The target is a molybdenum cofactor synthesis domain protein from Agaricomycetes incertae sedis.

Target sequence: MSFRVAVLTVSDTASKDARADKSGPLIRDLIQPHSFVVADSRIVPDNESVVKAVVATWCSSGNIDWIITTGGTGFGEHDRTPEAIKALLEREAPGLVHLLLSSSISHTPLAALSRPVAGSIGRTLVVTLPGSTKAVRENLTCLLESGILRLGQLIPDHSPRGVTVQ

Starting minibinder: MPVRYKATLMIFNPEEPDPSTISDVEDSLDAARERLIELVEEYLRDVEFISGDDDSAVYKAIDEDGDDVYAGTYIKRL

In silico complex, binder last:
């Protein structure tokens, strides 16, 4: 049984030129040795509604156990990933956020300006990472070495609510 | 036990708390892919591809009421 991961790069630059996305490929490389399957990877602009649509669609498909986002977590006008994800979360995981912030701040006090969000949507765990490759490596290594992610299969499977038309 | 596929269109209107969902069940993956195209054409106008592939994608569009929306499509094996 494989643990299926979807990777979302949130970046105006990378959405126009995929070669600019250094963080998405790094995430794939870091999780591959840990028996995760990257089931999907996408690049979207810094747009709250687009991020929400992609994440909600992945969660509704029932095919994704873990969504990892990178980018859009600062205080810039277009840094809206935390708001997009928070609006979708059914359960927040503040302990996971604390773990990531503690690790990041130990590397640089500038990490205090980051706004990570984590939690669950149905059976899917969602974690936001900063956009830089350095921060991605630091945060994701912390998560992978902690062993916490092996518990993602314990999240109950709940489909998003909506109007169904046959 | 024939394998069935559920083709789903989700419509995300920013002014509404929950998406609208339309689904149909098909007898093959190819039929489900064709049904997704039909659902998008039936419910949406001015469709702009954002991200994805034949099995799951996100679009920007105009819905039946003339509202700017985003749409998500996916196929689930039953």
């Amino acid at each position: 049984m494989s643990f299926r991961v979807a990777v979302l790069t949130v970046s105006d630059t990378a959405s126009k030129d995929a070669r600019a996305d250094k963080s998405g490929p790094l995430i794939r490389d870091l999780i591959q040795p840990h028996s995760f399957v990257v089931a999907d990877s996408r690049i979207v602009p810094d747009n709250e509604s687009v991020v929400k649509a992609v994440v909600a669609t992945w969660c509704s498909s029932g095919n994704i156990d873990w969504i990892i986002t990178t980018g859009g977590t600062g205080f810039g006008e277009h840094d809206r990933t935390p708001e997009a994800i928070k609006a979708l979360l059914e359960r927040e995981a503040p302990g996971l956020v604390h773990l990531l912030l503690s690790s990041s701040i130990s590397h640089t006090p500038l990490a205090a300006l980051s706004r990570p969000v984590a939690g669950s949507i149905g059976r899917t765990l969602v974690v936001t990472l900063p956009g830089s490759t350095k921060a991605v490596r630091e945060n994701l290594t912390c998560l992978l070495e902690s062993g916490i992610l092996r518990l993602g299969q314990l999240i109950p499977d709940h489909s998003p609510r909506g109007v169904t038309v046959q | 036990m024939p394998v069935r596929y559920k083709a789903t269109l989700m419509i995300f209107n920013p002014e509404e708390p929950d998406p609208s969902t339309i689904s149909d069940v098909e007898d093959s993956l190819d039929a489900a892919r064709e049904r997704l195209i039909e659902l998008v054409e039936e419910y949406l106008r001015d469709v702009e591809f954002i991200s994805g592939d034949d099995d799951s994608a996100v679009y920007k569009a105009i819905d039946e009421d003339g509202d700017d929306v985003y749409a998500g499509t996916y196929i689930k094996r039953l």

All structures and binding changes here are computed predictions, not observations.

Is my colleague right that isoleucine in place of binder Tyr70, with glutamate in place of Tyr74, is predicted to bind more poorly than the reference (the best design so far, initially the starting one)? Yes, far more poorly. In the reference, Tyr70 rests on target Ser49 and Val50, while Tyr74 covers target Thr57, Ser60 and Ser61 and hydrogen-bonds to the Ser60 backbone. The mutant cannot be placed reliably, perhaps because neither replacement offers that helix a broad ring.

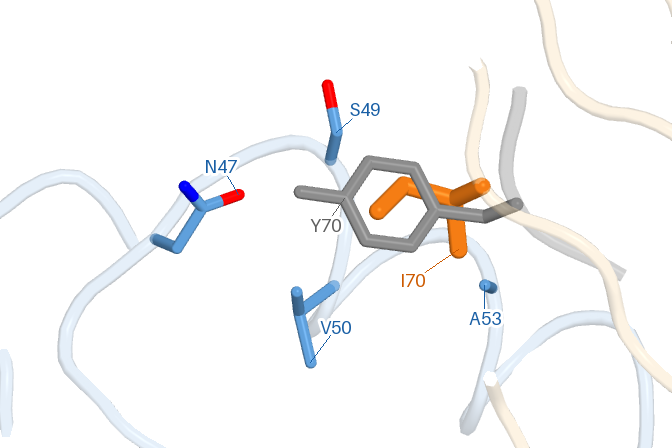
Isoleucine in place of binder Tyr70 near target Ser49 and Val50, with the old side chain gray, the new one orange and target residues blue. Each close-up shows one of several predicted models, with close polar atoms joined by dashes; only those that persist from model to model count as bonds in the text.

Would glutamine in place of Gly52 and tryptophan in place of Tyr70 tighten or loosen the modelled grip? Loosen it greatly. Gln52, like the glycine, only grazes target Arg42. The larger ring at 70 adds target Ala53, but binder Val58 loses that residue and Tyr74 loses target Thr57. Binder Asp53 also nears target Asp40, where like charges may repel.

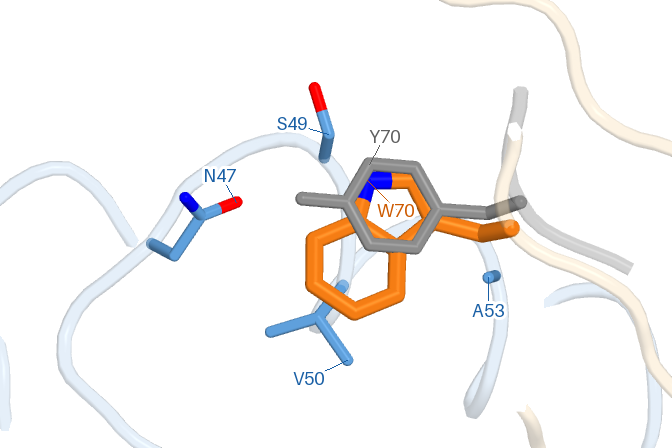
Tryptophan in place of binder Tyr70, beside target Ser49, Val50 and Ala53.

Does isoleucine in place of Thr73, with tryptophan in place of Tyr74, improve predicted binding, or is it a liability? It is a serious liability. Thr73 scarcely meets target Thr57, whereas Tyr74 both packs and hydrogen-bonds at target Ser60. Tryptophan lacks the tyrosine hydroxyl, which may matter, but no dependable complex emerges to show which swap is responsible.

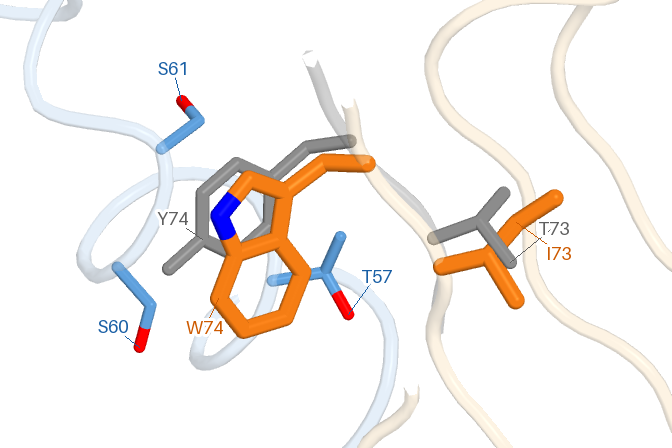
Tryptophan in place of binder Tyr74 and isoleucine in place of Thr73, near target Thr57, Ser60 and Ser61.

My colleague expects weaker binding from valine in place of Tyr43 and asparagine in place of Val58; do the predictions agree? No, binding is comparable, and the reference stays. Position 43, on the binder's helix, makes no lasting target contact either way. Val58 lies against target Ala53 and Val54. Asn58 keeps Val54 and hydrogen-bonds to target Arg42, Thr57 and the Ala53 backbone, which plausibly repays the cost of taking an amide out of water.

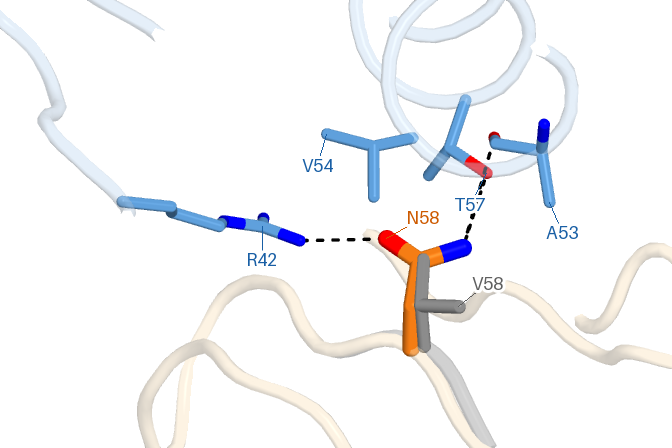
Asparagine in place of binder Val58, among target Arg42, Ala53, Val54 and Thr57.

Would serine in place of Asp24 and histidine in place of Lys76 strengthen or weaken the predicted hold? Weaken it sharply. Asp24 brushes target Gln166 and the serine has no stable contact, while position 76 skims target Ser61 before and after. Such faint contacts do not explain the loss.

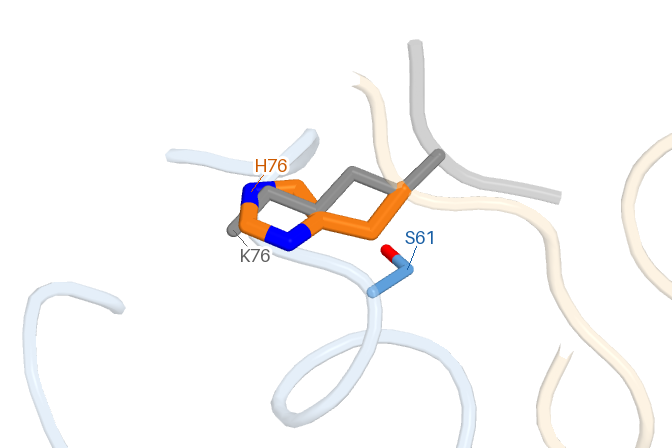
Histidine in place of binder Lys76, next to target Ser61.

Does glycine in place of Phe12, with leucine in place of Thr73, help or hurt computed binding? It hurts badly, leaving no trustworthy binding position. Phe12 covers target Ala53 and Ala56, while Thr73 hardly reaches target Thr57. Glycine removes that hydrophobic cover and could loosen the binder's strand, though the leucine may share the blame.

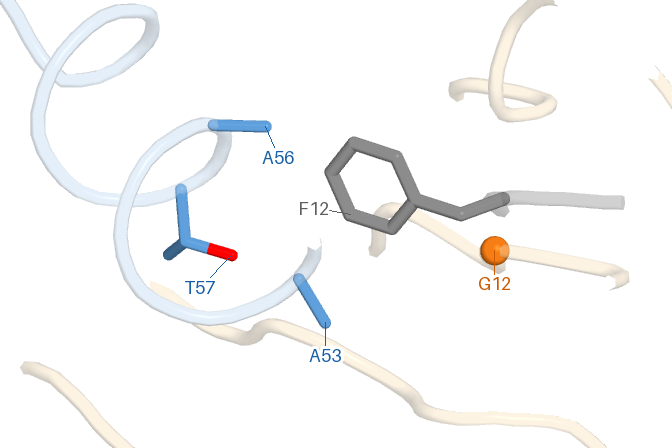
Glycine in place of binder Phe12, opposite target Ala53, Ala56 and Thr57.

Is it true, as my colleague thinks, that isoleucine in place of Phe12 and proline in place of Ser56 lower predicted affinity? Yes, by a wide margin. Ile12 keeps target Ala53 but loses Ala56. Pro56 retains the backbone hydrogen bond to target Arg42 and meets Thr57, but gives up serine's other bond to Arg42. Binder Ser51 bonds to that arginine instead, Val58 gains target Thr57 as Tyr74 loses it, and Tyr70 gains target Ala53. These exchanges hardly account for the drop; proline may strain its strand.

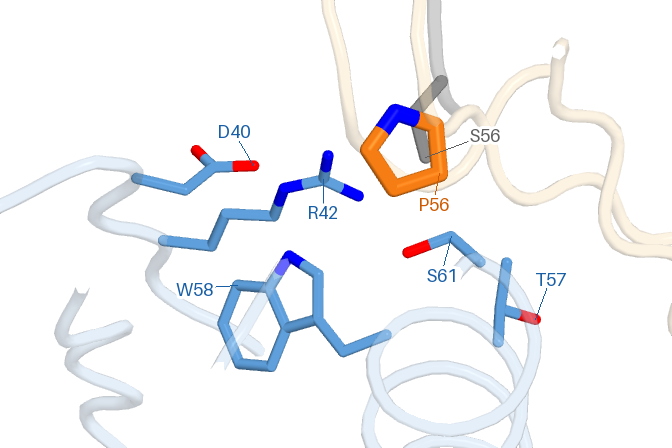
Proline in place of binder Ser56, near target Arg42, Thr57 and Trp58.

Would isoleucine in place of Phe12, paired with serine in place of Tyr70, tighten or loosen the computed grip? Loosen it a great deal. Ile12 trades target Ala56 for Lys52, and Ser70 hydrogen-bonds to target Ser49 but leaves Val50. Binder Ile50 and Lys60 pick up target Val44 and Val50, respectively. Meanwhile, binder Met10 moves from target Ser60 to Ala56 and Tyr74 loses its Ser60 backbone bond, suggesting a poorer seat at that end of the helix.

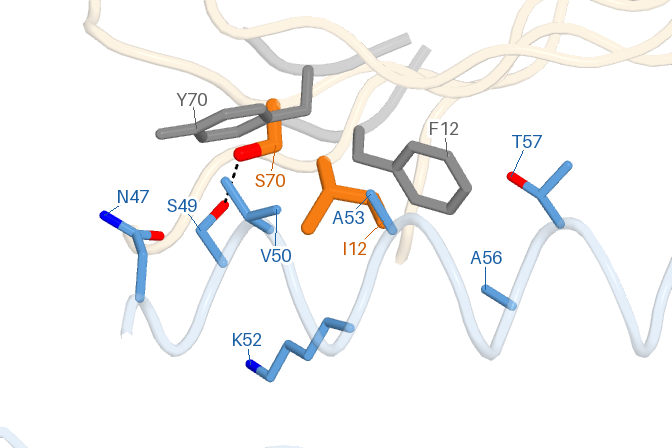
Serine in place of binder Tyr70 and isoleucine in place of Phe12, along target Ser49, Val50, Lys52 and Ala53.

Does leucine in place of Phe12, with threonine in place of Ser51, improve modelled binding, or is it a liability? It improves binding, and this mutant becomes the reference. Leu12 touches only target Ala53, but binder Met10 spreads onto target Ala56 and Thr57, and Tyr70 gains Ala53. Thr51 keeps target Arg42 and adds Val44, plausibly through its extra methyl group. Leucine may let its neighbors settle closer, although the two swaps cannot be credited separately.

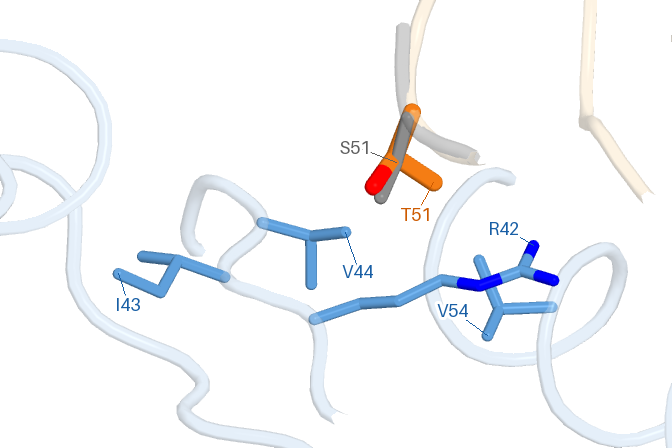
Threonine in place of binder Ser51, beside target Arg42 and Val44.

Should I believe my colleague that methionine in place of Thr51 and threonine in place of Gly52 worsen predicted binding? Yes, severely. In the reference, Thr51 sits against target Arg42 and Val44, with Gly52 at the fringe of Arg42. The mutant finds no convincing fit, possibly because the two larger residues crowd this target strand.

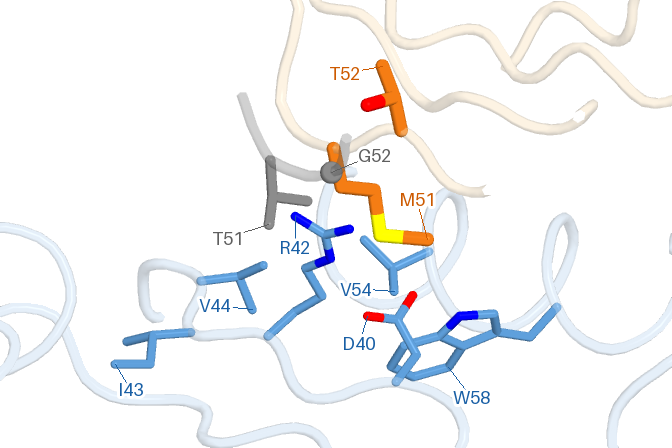
Methionine in place of binder Thr51 and threonine in place of Gly52, near target Arg42 and Val44.

Would proline in place of Val58 and phenylalanine in place of Tyr70 firm up or slacken the predicted grip? Slacken it drastically, with no reliable complex. Val58 normally meets target Ala53 and Val54, and Tyr70 spans target Ser49, Val50 and Ala53. Phenylalanine drops only a hydroxyl, whereas proline removes a backbone hydrogen-bond donor within a strand. That makes proline the likelier culprit, though neither is tested alone.

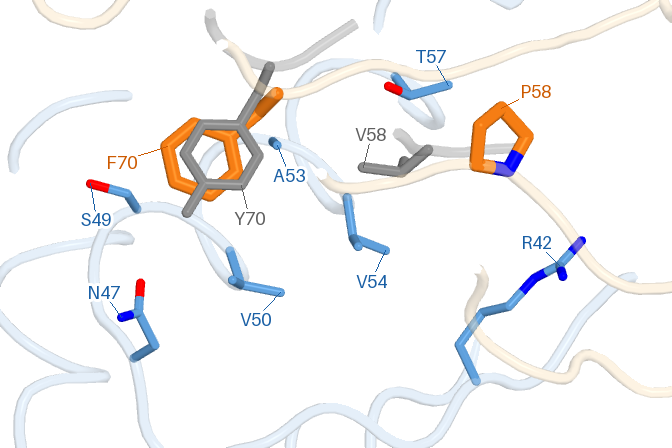
Phenylalanine in place of binder Tyr70 and proline in place of Val58, facing target Ser49, Val50, Ala53 and Val54.

Is glutamate in place of Gly52, with histidine in place of Tyr70, an asset or a liability for computed binding? A major liability, and the mutant's placement is uncertain. Histidine offers a smaller, more polar ring to target Val50 and Ala53. Glutamate might be expected to pair with target Arg42, but it adds bulk where glycine has none, and target Asp40 is nearby.

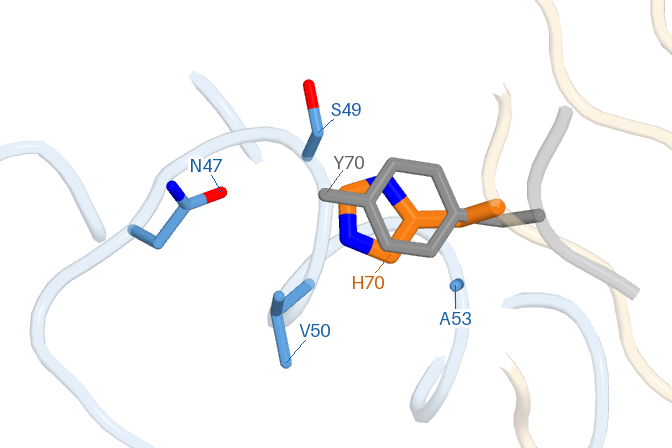
Histidine in place of binder Tyr70, near target Ser49, Val50 and Ala53.

Is my colleague correct that asparagine in place of Tyr74 and leucine in place of Lys76 give weaker modelled binding? Yes, much weaker. Where Tyr74 lies on target Ser60 and Ser61, Asn74 touches Thr57 and Ser61 and hydrogen-bonds to Ser60 and the Thr57 backbone. Leu76 sits more firmly on target Ser61 than lysine does. However, binder Met10 loses target Thr57, and Ile75 loses its backbone bond to target Asn63. The new bonds seem not to offset these losses and the missing ring.

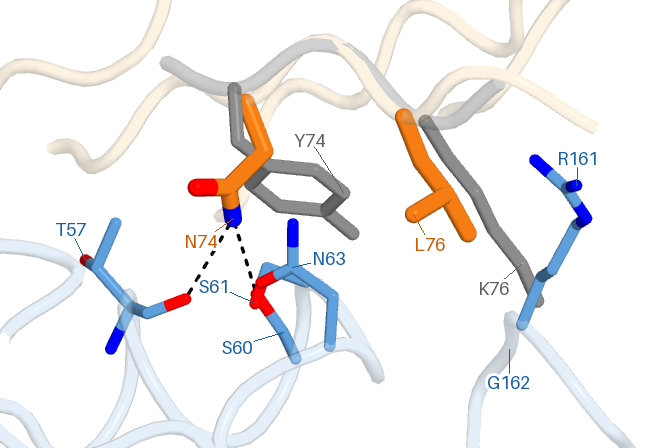
Asparagine in place of binder Tyr74 and leucine in place of Lys76, by target Thr57, Ser60, Ser61 and Asn63.

Would methionine in place of Ser56 and arginine in place of Lys76 tighten or loosen the modelled grip? Tighten it, making this mutant the reference. Met56 gives up serine's hydrogen bonds to target Arg42 and lies on target Thr57 and Trp58, whose ring suits a flexible, nonpolar side chain. Arg42 finds new binder partners in the Gly52 backbone and a salt bridge with Asp53. Leu12 gains target Ala56, while Thr51 loses target Val44. Arg76, like lysine, only skims target Ser61 and Asn63, so the contacts point toward methionine without isolating its effect.

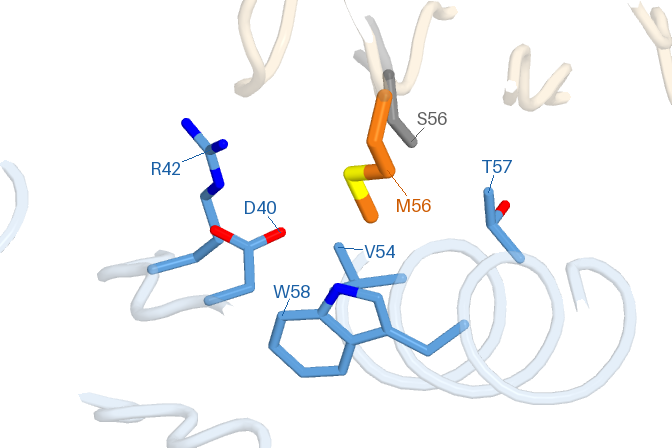
Methionine in place of binder Ser56, near target Arg42, Thr57 and Trp58.

Does glutamate in place of Met10, with asparagine in place of Asp53, benefit or harm predicted binding? It does great harm, and no credible complex results. Met10 spans target Ala56, Thr57 and Ser60, an uncharged patch that probably suits glutamate poorly. Asparagine also removes the charge that Asp53 needs for its salt bridge with target Arg42.

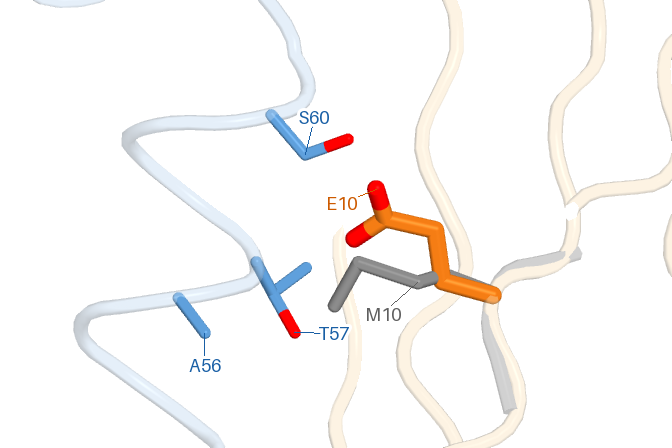
Glutamate in place of binder Met10, overlaid on the reference's pose near target Ala56, Thr57 and Ser60.

My colleague thinks threonine in place of Tyr70 and tryptophan in place of Tyr74 reduce predicted affinity; is that so? Yes, plainly. Thr70 keeps target Ser49 and Ala53 but leaves Val50, which binder Lys60 picks up. Trp74 covers target Thr57, Ser60 and Ser61 without tyrosine's hydrogen bonds to Ser60. Binder Leu12 also loses target Ala56, and Ile75 its backbone bond to target Asn63. Tryptophan can evidently be accommodated, but its breadth may not compensate for the lost bonds.

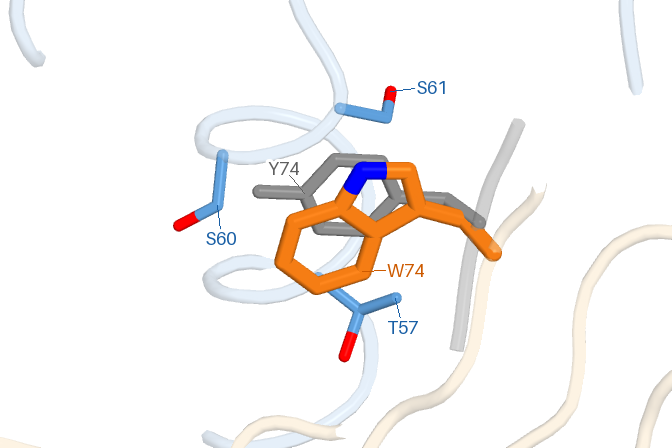
Tryptophan in place of binder Tyr74, over target Thr57, Ser60 and Ser61.

Would isoleucine in place of Pro19 and methionine in place of Gly52 tighten or loosen the expected hold? Loosen it greatly. Pro19, in a loop, has no lasting target contact, and isoleucine merely brushes target Ala56 and Leu88. Met52 loses glycine's backbone bond to target Arg42, though binder Thr51 bonds there instead. Binder Leu12 slides from target Ala53 and Ala56 to Lys52, and Met10 loses target Ser60, suggesting that the binder shifts along the helix.

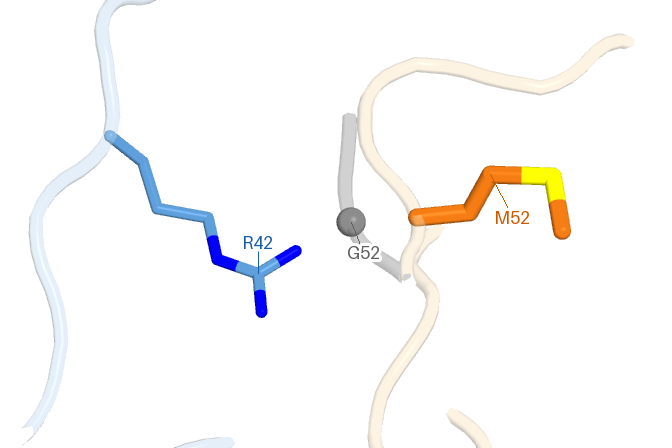
Methionine in place of binder Gly52, next to target Arg42.

The best design overall carries Leu12, Thr51, Met56 and Arg76. It is predicted to bind far better than the starting design, with a confidently modelled interface.

Final sequence: MPVRYKATLMILNPEEPDPSTISDVEDSLDAARERLIELVEEYLRDVEFITGDDDMAVYKAIDEDGDDVYAGTYIRRL

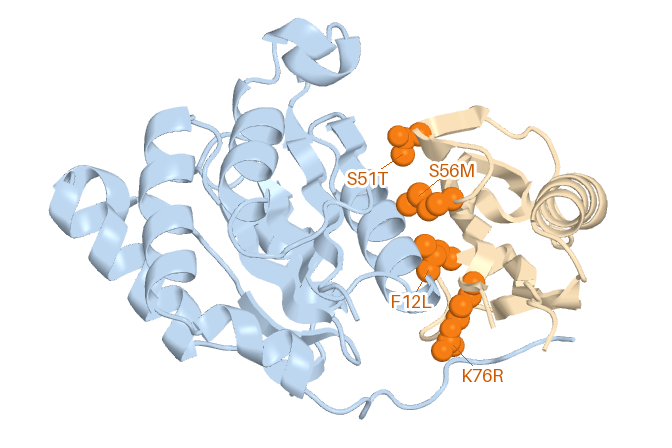
The whole final complex, with the target pale blue, the binder pale orange and side chains that differ from the start as orange spheres.

The predictions favor a binder whose strands lay mostly nonpolar side chains along the target helix from Ser49 to Ser61: methionine at 10, leucine at 12, isoleucine at 50, methionine at 56 and valine at 58, where a well-bonded asparagine also appears tolerable. Tyrosines cover the ends, Tyr70 over target Ser49, Val50 and Ala53, and Tyr74 packing on and bonding to target Ser60. Around target Arg42, they favor compact threonine at 51, glycine at 52 and a negative charge at 53. At the edges, binder Thr21 bonds to the backbone of target Val163, Ile22 rests on target Val165, and the Ile75 backbone bonds to target Asn63.

The predictions disfavor replacing either tyrosine, adding a side chain at 52, putting proline at 56 or 58, glycine or isoleucine at 12, or glutamate at 10. Because every swap comes with a partner, these preferences are inferences from pairs.